Designing a minibinder for a Rhizobium multi-ubiquitin domain protein

The target is a multi-ubiquitin domain-containing protein from an unclassified Rhizobium, and the sequence used may be just one domain of it.

Target sequence: MTETGTANEHGNEKEQAMTRHLENADGQGQILIGERLSPVAYQVSVEEIDGRYQASVSLHAPRDWLLKQGFKSRATLILANGDRTDVGHDGPVDIGDNVSVILSGAPQSFDDQASLVEKFPELKLGEA

The starting design is a helical minibinder of 86 residues: SREAERLYREFYENYFLRLIDILENGGVSKDEAEDIYFLFHSSFFIYVDKIKDEDPEILRRLKGLYRFFREFFRERYPGFFLEDLQ

Modelled complex:
Amino acid sequence: MTETGTANEHGNEKEQAMTRHLENADGQGQILIGERLSPVAYQVSVEEIDGRYQASVSLHAPRDWLLKQGFKSRATLILANGDRTDVGHDGPVDIGDNVSVILSGAPQSFDDQASLVEKFPELKLGEA
Amino acid sequence: SREAERLYREFYENYFLRLIDILENGGVSKDEAEDIYFLFHSSFFIYVDKIKDEDPEILRRLKGLYRFFREFFRERYPGFFLEDLQ
């Protein structure tokens, strides 16, 4: 007589955050470096972590342009929805860096898709 | 990919490095030329990042971006073709 002896699978798995990449989307906004406000294209990357969402923004800026503007490490990105967020580069930018410098923002957390899309209307998330 | 990296370098050296001068020679103000330059740079490098996904359509999209930029210049600034500047 064969019984299913797997009533309790093994419990050797630790509960860890489950991260799943959901979407990349492109946005258009403006970036403020010093006193200069310029149009910019940026990317939004969305991860799902344990049923919640994190969104990160990044953009490419010309190295020589940043140096000309006196960029230090942080700038303000104005998102497509009009909100402001900080973006930056770890450490100083100099002539030894790549000709295109990535500026990134800290991940922002959202409890549901509605608040995420309100912040980033450029996301598709399965098109309603 | 090697083809996408070659296209990127060719486009950067022939267009980006000269873009502000080309725009100003076409009558665009310095501030507007720098804004166009920055916007085009940030847009272009989003596609460069996508090259690393080995998507076979990325090279096609880069060529499409290049063609779009040429048509934009021809329409917006008639009589000014980038390949005629040496």

The site on the target spans strands carrying Asp26, Arg36 to Gln43, His60 to Pro62 and Ser100, plus a helical stretch that includes Asp64, Trp65 and Lys68. All structures and outcomes here come from a computational model and have not been verified by experiment.

Every substitution is in the binder, and each mutant is built from and compared with the parent sequence, the best design so far.

1. What do p.Tyr8Phe and p.Ser42Asp do? Binder Tyr8, in helix 1, grazes target Val99, while Ser42, in helix 2, hydrogen-bonds to the backbone of target Ala41. Result: The mutant is expected to be a far weaker binder. The model cannot place it reliably. Burying a charge against the target backbone is a plausible cause, though neither substitution is tested alone.

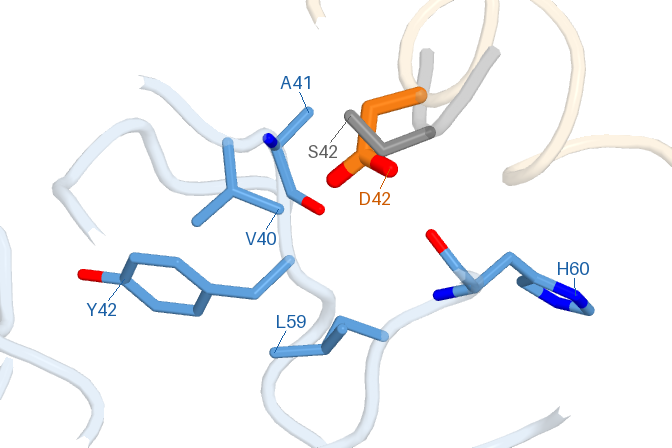
Binder p.Ser42Asp is overlaid on the parent's pose, with the old side chain gray, the new one orange, and target residues including Val40, Ala41 and His60 blue. The close-ups each come from a single predicted structure, whose polar contacts are dashed; a bond that most other predictions lack is treated as absent in the text.

2. How do p.Glu34Asp and p.Asp49Glu fare? In helix 2, binder Glu34 forms salt bridges with target Arg36 and Lys68, and Asp49 hydrogen-bonds to target His60. Result: The pair is predicted to be neutral, and the parent sequence stays. Asp34 keeps the bridge to target Lys68 and Glu49 still rests on target His60, suggesting that the lost bonds matter little.

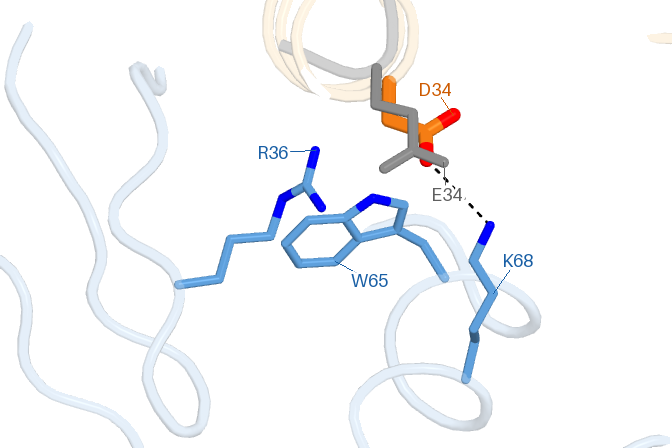
Binder p.Glu34Asp is shown with target Arg36, Trp65 and Lys68.

3. What follows from p.Ser43Lys and p.Gly64Asp? Binder Ser43, in helix 2, brushes target Ala41, and binder Gly64, in helix 3, has no lasting contact. Result: A far stronger binder is expected, and this becomes the parent sequence. Lys43 only skims target Gln28 and Ala41, and the new aspartate finds no steady partner, so direct contacts do not explain the gain. Elsewhere, Phe80 and Leu82 in the binder's tail loop now engage target Trp65 and Asp64, respectively, which may contribute.

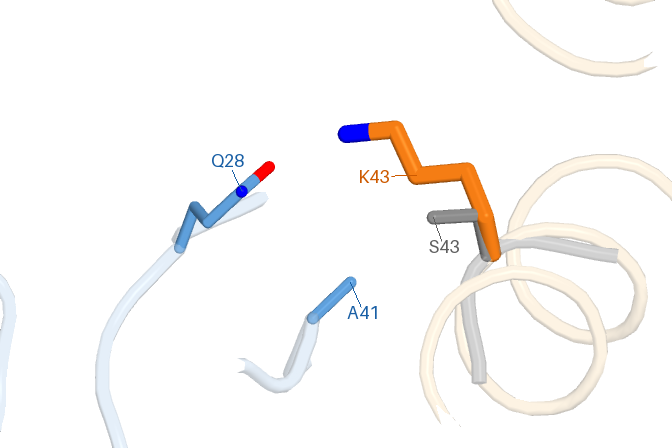
Binder p.Ser43Lys is shown with target Gln28 and Ala41.

4. What happens with p.Leu82Phe and p.Glu83Asp in the tail? Binder Leu82 lies against target Asp64, Leu67 and Ile95, and Glu83 pairs with target Arg63. Result: Predicted binding is about the same, so neither is kept. Phe82 retains the backbone hydrogen bond to target Asp64, while Asp83 loses the salt bridge, which therefore seems dispensable.

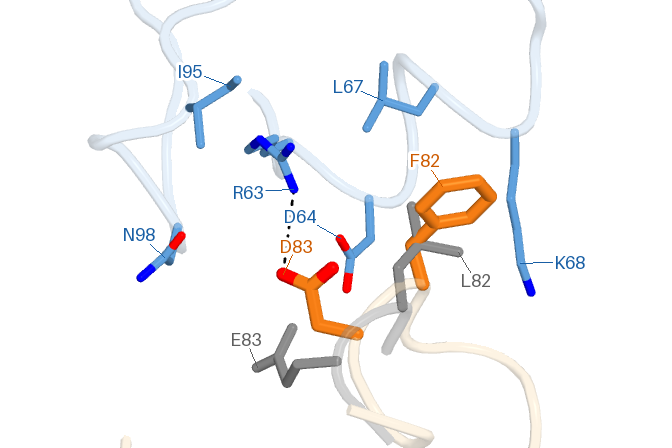
Binder p.Leu82Phe and p.Glu83Asp appear with target Arg63, Asp64, Leu67, Lys68 and Ile95.

5. How do p.His41Phe and p.Phe45Pro affect helix 2? Binder His41 sits against target His60 to Pro62 and hydrogen-bonds to target Ser100, while Phe45 covers target His60 and Ser100. Result: Together they are predicted to be deleterious. Phe41 keeps the packing but cannot make the hydrogen bond, and Pro45 no longer reaches target Ser100. Either loss could matter, as could proline's tendency to distort helices.

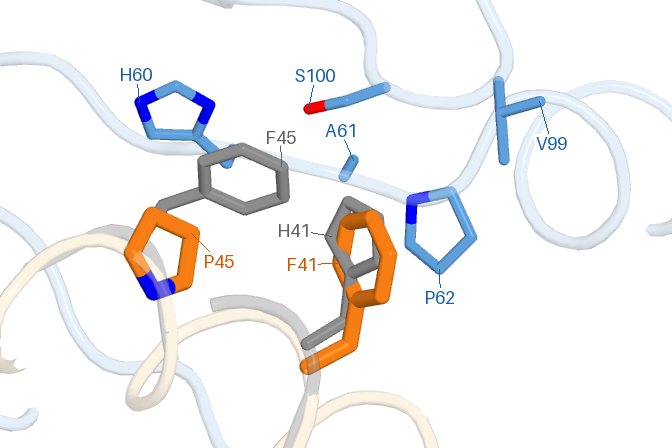
Binder p.His41Phe and p.Phe45Pro appear with target His60, Ala61, Pro62 and Ser100.

6. What is the effect of p.Glu34Leu and p.Lys43Val? Binder Glu34 now leans on target Trp65 and pairs with target Lys68, while Lys43 lightly meets target Gln28 and Ala41. Result: This is expected to be a much weaker binder. Leu34 and Val43 contact target Trp65 and Ala41, respectively, but the salt bridge and the recently gained tail contacts disappear. Nonpolar packing apparently cannot replace one or both charged residues.

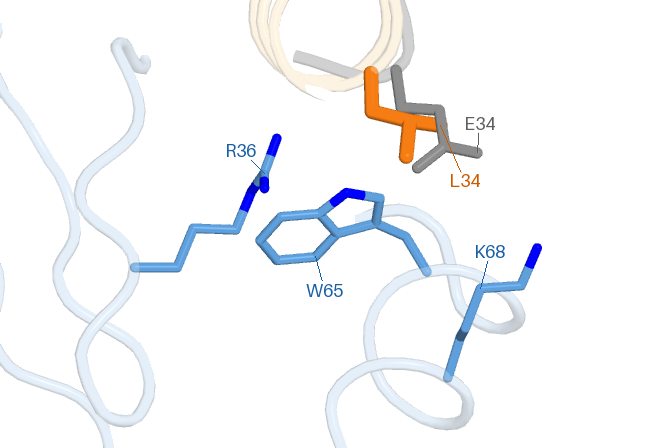
Binder p.Glu34Leu is drawn beside target Arg36, Trp65 and Lys68.

7. What do p.Lys43Met and p.Lys50Arg change? Binder Lys43 has only glancing contacts, whereas Lys50, further along helix 2, forms a salt bridge with target Asp26. Result: The prediction is strongly deleterious. Met43 rests on target Ala41, Arg50 loses the bridge, and the tail loosens. Binder Tyr47 and Arg61 take up target Asp26 without rescuing the mutant. Positive charge alone may be insufficient at position 50, although losing Lys43 could also be responsible.

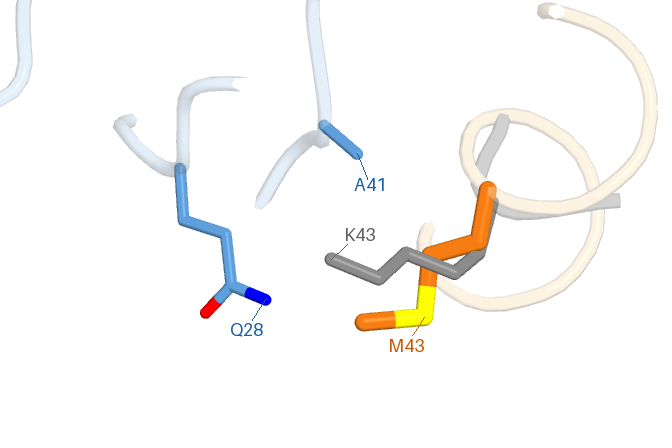
Binder p.Lys43Met is drawn beside target Gln28 and Ala41.

8. How does the design respond to p.Tyr15Thr and p.Asp31Tyr? Binder Tyr15, in helix 1, grazes target Gln28. Asp31, in helix 2, holds target Arg36 through packing, a salt bridge and a backbone hydrogen bond. Result: The substitutions are predicted to be neutral and are not carried forward. Thr15 has no stable contact, and Tyr31 keeps everything but the salt bridge, so charge seems optional there.

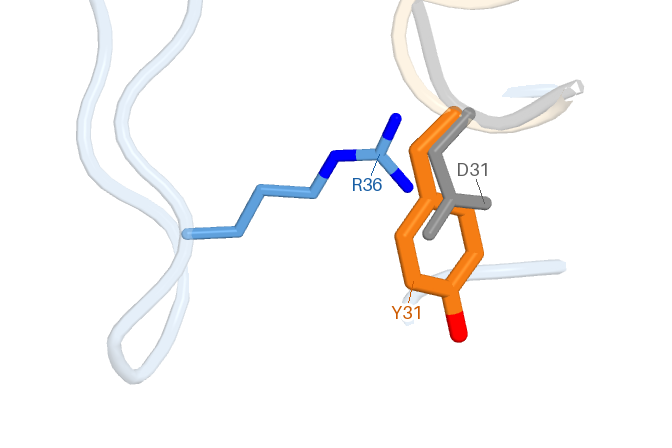
Binder p.Asp31Tyr is shown with target Arg36.

9. What comes of p.Glu34Ser and p.Ile46Met? Binder Glu34 contacts target Trp65 and Lys68, and Ile46, in helix 2, nestles against target Asp26, Ala41 and Tyr42. Result: A far weaker binder is expected. Ser34 hydrogen-bonds to target Trp65, Met46 trades target Ala41 for Gln43, and tail contacts are lost. Removing the acid or changing the fit at position 46 could account for this.

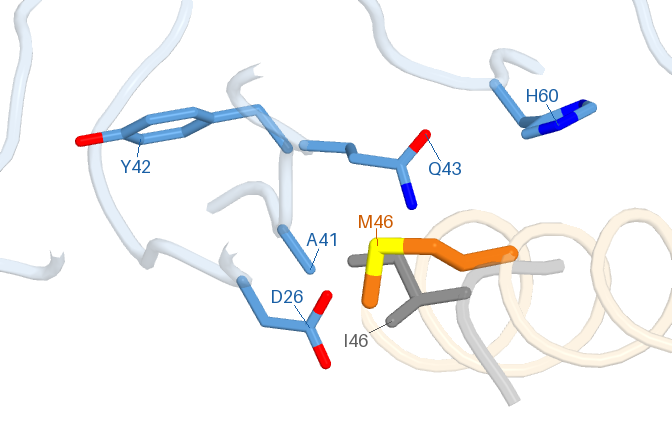
Binder p.Ile46Met appears with target Asp26, Ala41, Tyr42 and Gln43.

10. What about p.Asp31Gln and p.Lys50Asn? Binder Asp31 and Lys50 form salt bridges with target Arg36 and Asp26, respectively. Result: The pair is predicted to be strongly deleterious. Both bridges go, along with tail contacts, though Gln31 keeps the backbone hydrogen bond. Since mutant 8 tolerates an uncharged residue at position 31, losing Lys50 is the likelier cause.

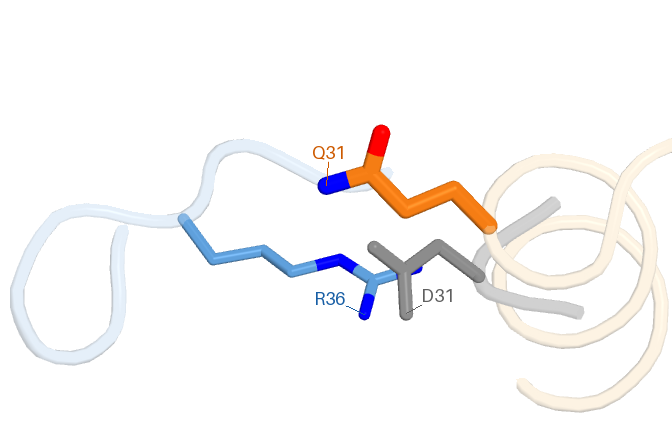
Binder p.Asp31Gln is shown with target Arg36.

11. How do p.Phe38Asp and p.Lys43Leu fare? Binder Phe38, in helix 2, lies among target Ile31, Val40, Ala61, Pro62 and Trp65, while Lys43 skims target Gln28 and Ala41. Result: The mutant is expected to bind far more weakly. No dependable bound structure emerges. A carboxylate in this hydrophobic patch is probably costly, but the loss of Lys43 confounds that reading.

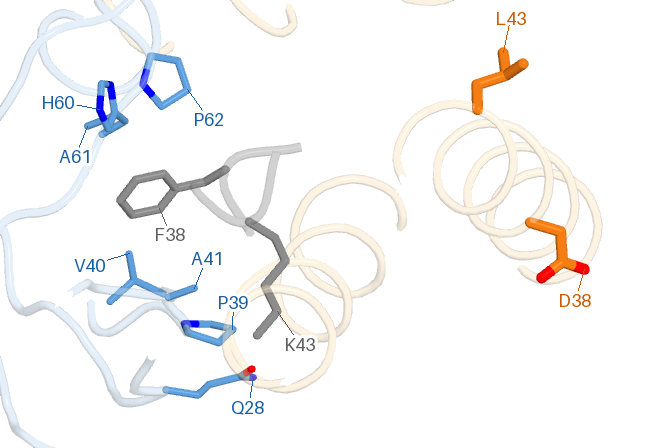
Binder p.Phe38Asp and p.Lys43Leu are overlaid on the parent's pose near target Gln28, Val40, Ala41 and Pro62.

12. What happens with p.Ser42Ala, p.Phe45Met, p.Gly79Asp and p.Phe81Leu? Binder Ser42 bonds to the backbone of target Ala41, and Phe45 covers target His60 and Ser100. In the tail, Gly79 and Phe81 brush target Lys68 and Asp64, respectively. Result: This combination is predicted to be highly deleterious. Ala42 loses the hydrogen bond and Met45 loses target Ser100. The new tail residues keep the same faint contacts, so the helix substitutions seem more likely to be responsible.

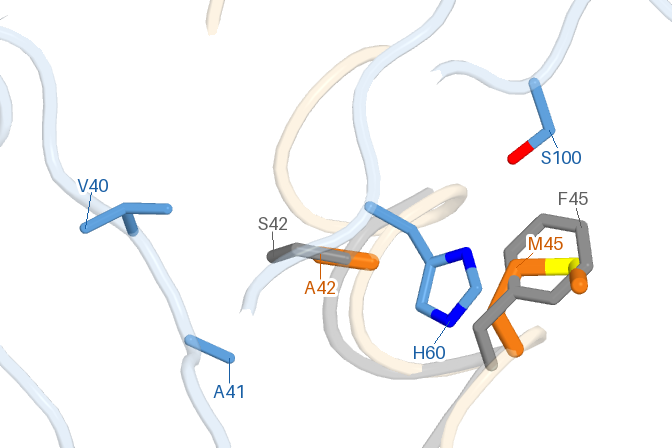
Binder p.Ser42Ala and p.Phe45Met appear with target Val40, Ala41, His60 and Ser100.

13. What follows from p.Asp35Asn and p.Ser42Pro? In helix 2, binder Asp35 pairs with target Arg36 and hydrogen-bonds to target Ser38, while Ser42 bonds to target Ala41. Result: Much weaker binding is predicted. Asn35 hydrogen-bonds to both its partners but lacks the salt bridge. Pro42 loses the bond to the target backbone and may bend the helix, so either substitution could contribute.

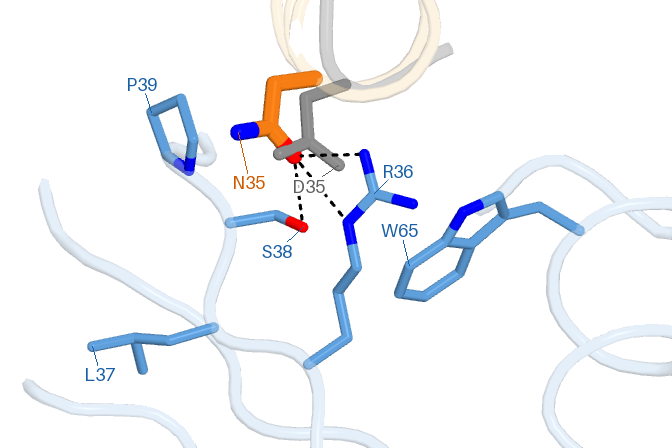
Binder p.Asp35Asn is drawn beside target Arg36, Ser38 and Pro39.

14. What is the effect of p.Glu34Asp, p.Phe38Ala, p.Phe45Tyr and p.Asp49Glu? Binder Glu34 contacts target Trp65 and Lys68, Phe38 fills the hydrophobic patch, Phe45 covers target His60 and Ser100, and Asp49 grazes target Gln43. Result: The set is predicted to be beneficial, and all four enter the parent sequence. Ala38 still meets target Pro62 and Trp65, Tyr45 and Glu49 keep their predecessors' contacts, and binder Asp34 and Asp31 are left without salt bridges. These contacts do not explain the gain. The two acid swaps are neutral in mutant 2, which tentatively points to position 38 or 45, although that parent differs.

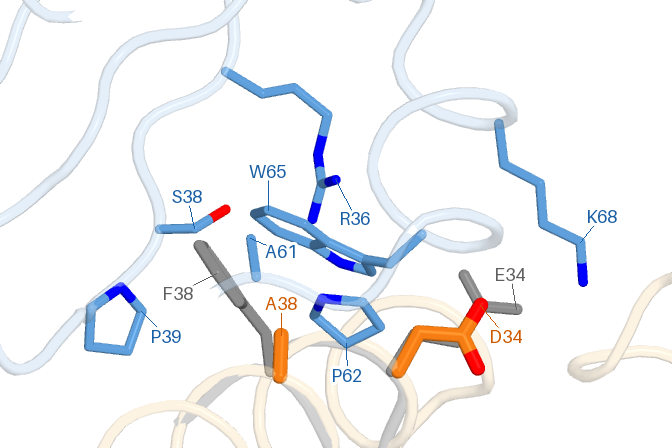
Binder p.Phe38Ala and p.Glu34Asp appear with target Arg36, Pro62, Trp65 and Lys68.

15. What do p.Tyr37Asp and p.His41Thr do? Both original helix 2 residues touch target Pro62, and binder His41 also reaches target His60, Ala61 and Ser100. Result: The mutant is expected to be a weaker binder. Asp37 retains its contact, but Thr41 loses target His60 and Ser100. As in mutant 5, the missing hydrogen bond may be part of the cost.

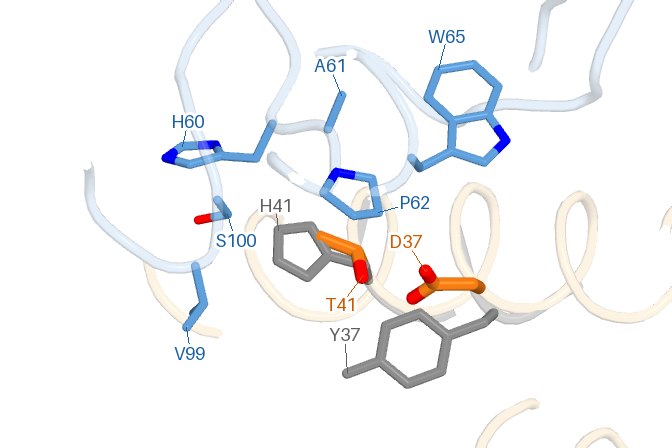
Binder p.His41Thr and p.Tyr37Asp appear with target His60, Ala61, Pro62 and Ser100.

16. How do p.Asp35Gln, p.His41Arg, p.Lys50Val and p.Glu83Lys fare? Binder Asp35, Lys50 and Glu83 form salt bridges with target Arg36, Asp26 and Arg63, respectively, and His41 bonds to target Ser100. Result: They are predicted to be strongly deleterious. The model finds no trustworthy placement, plausibly because several polar pairings are disrupted at once.

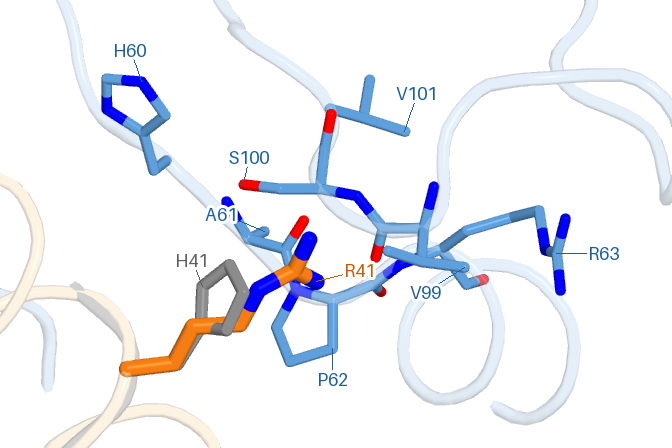
Binder p.His41Arg is overlaid on the parent's pose near target His60, Pro62 and Ser100.

The best design overall is mutant 14, which is expected to be a far stronger binder than the starting design and has a confidently modelled interface. It carries p.Glu34Asp, p.Phe38Ala, p.Ser43Lys, p.Phe45Tyr, p.Asp49Glu and p.Gly64Asp.

Final sequence: SREAERLYREFYENYFLRLIDILENGGVSKDEADDIYALFHSKFYIYVEKIKDEDPEILRRLKDLYRFFREFFRERYPGFFLEDLQ

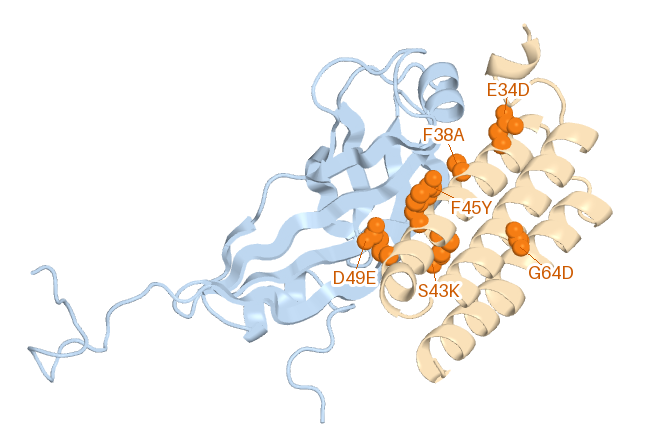
The whole final complex shows the target in pale blue and the binder in pale orange, with side chains that differ from the start as orange spheres.

The predictions favor a binder that lays helix 2 across the target's strands and rests its tail, through Phe80 and Leu82, on target Trp65 and Asp64. Because every mutant combines substitutions, preferences at single positions remain inferences. The favored polar anchors are binder Asp35 for target Arg36, His41 for target Ser100, Ser42 for the backbone of target Ala41, and Lys50 for target Asp26. Binder Tyr37, Leu39 and Ile46 supply packing, alongside an aromatic ring at position 45 and a nonpolar side chain at 38, where alanine suffices. Lysine at 43 and an acid at 34 also appear preferred despite modest contacts, while the salt bridges from positions 31 and 83 seem optional. The predictions argue against replacing the polar anchors, putting proline in helix 2, placing an acid at 38 or 42, or making position 43 hydrophobic.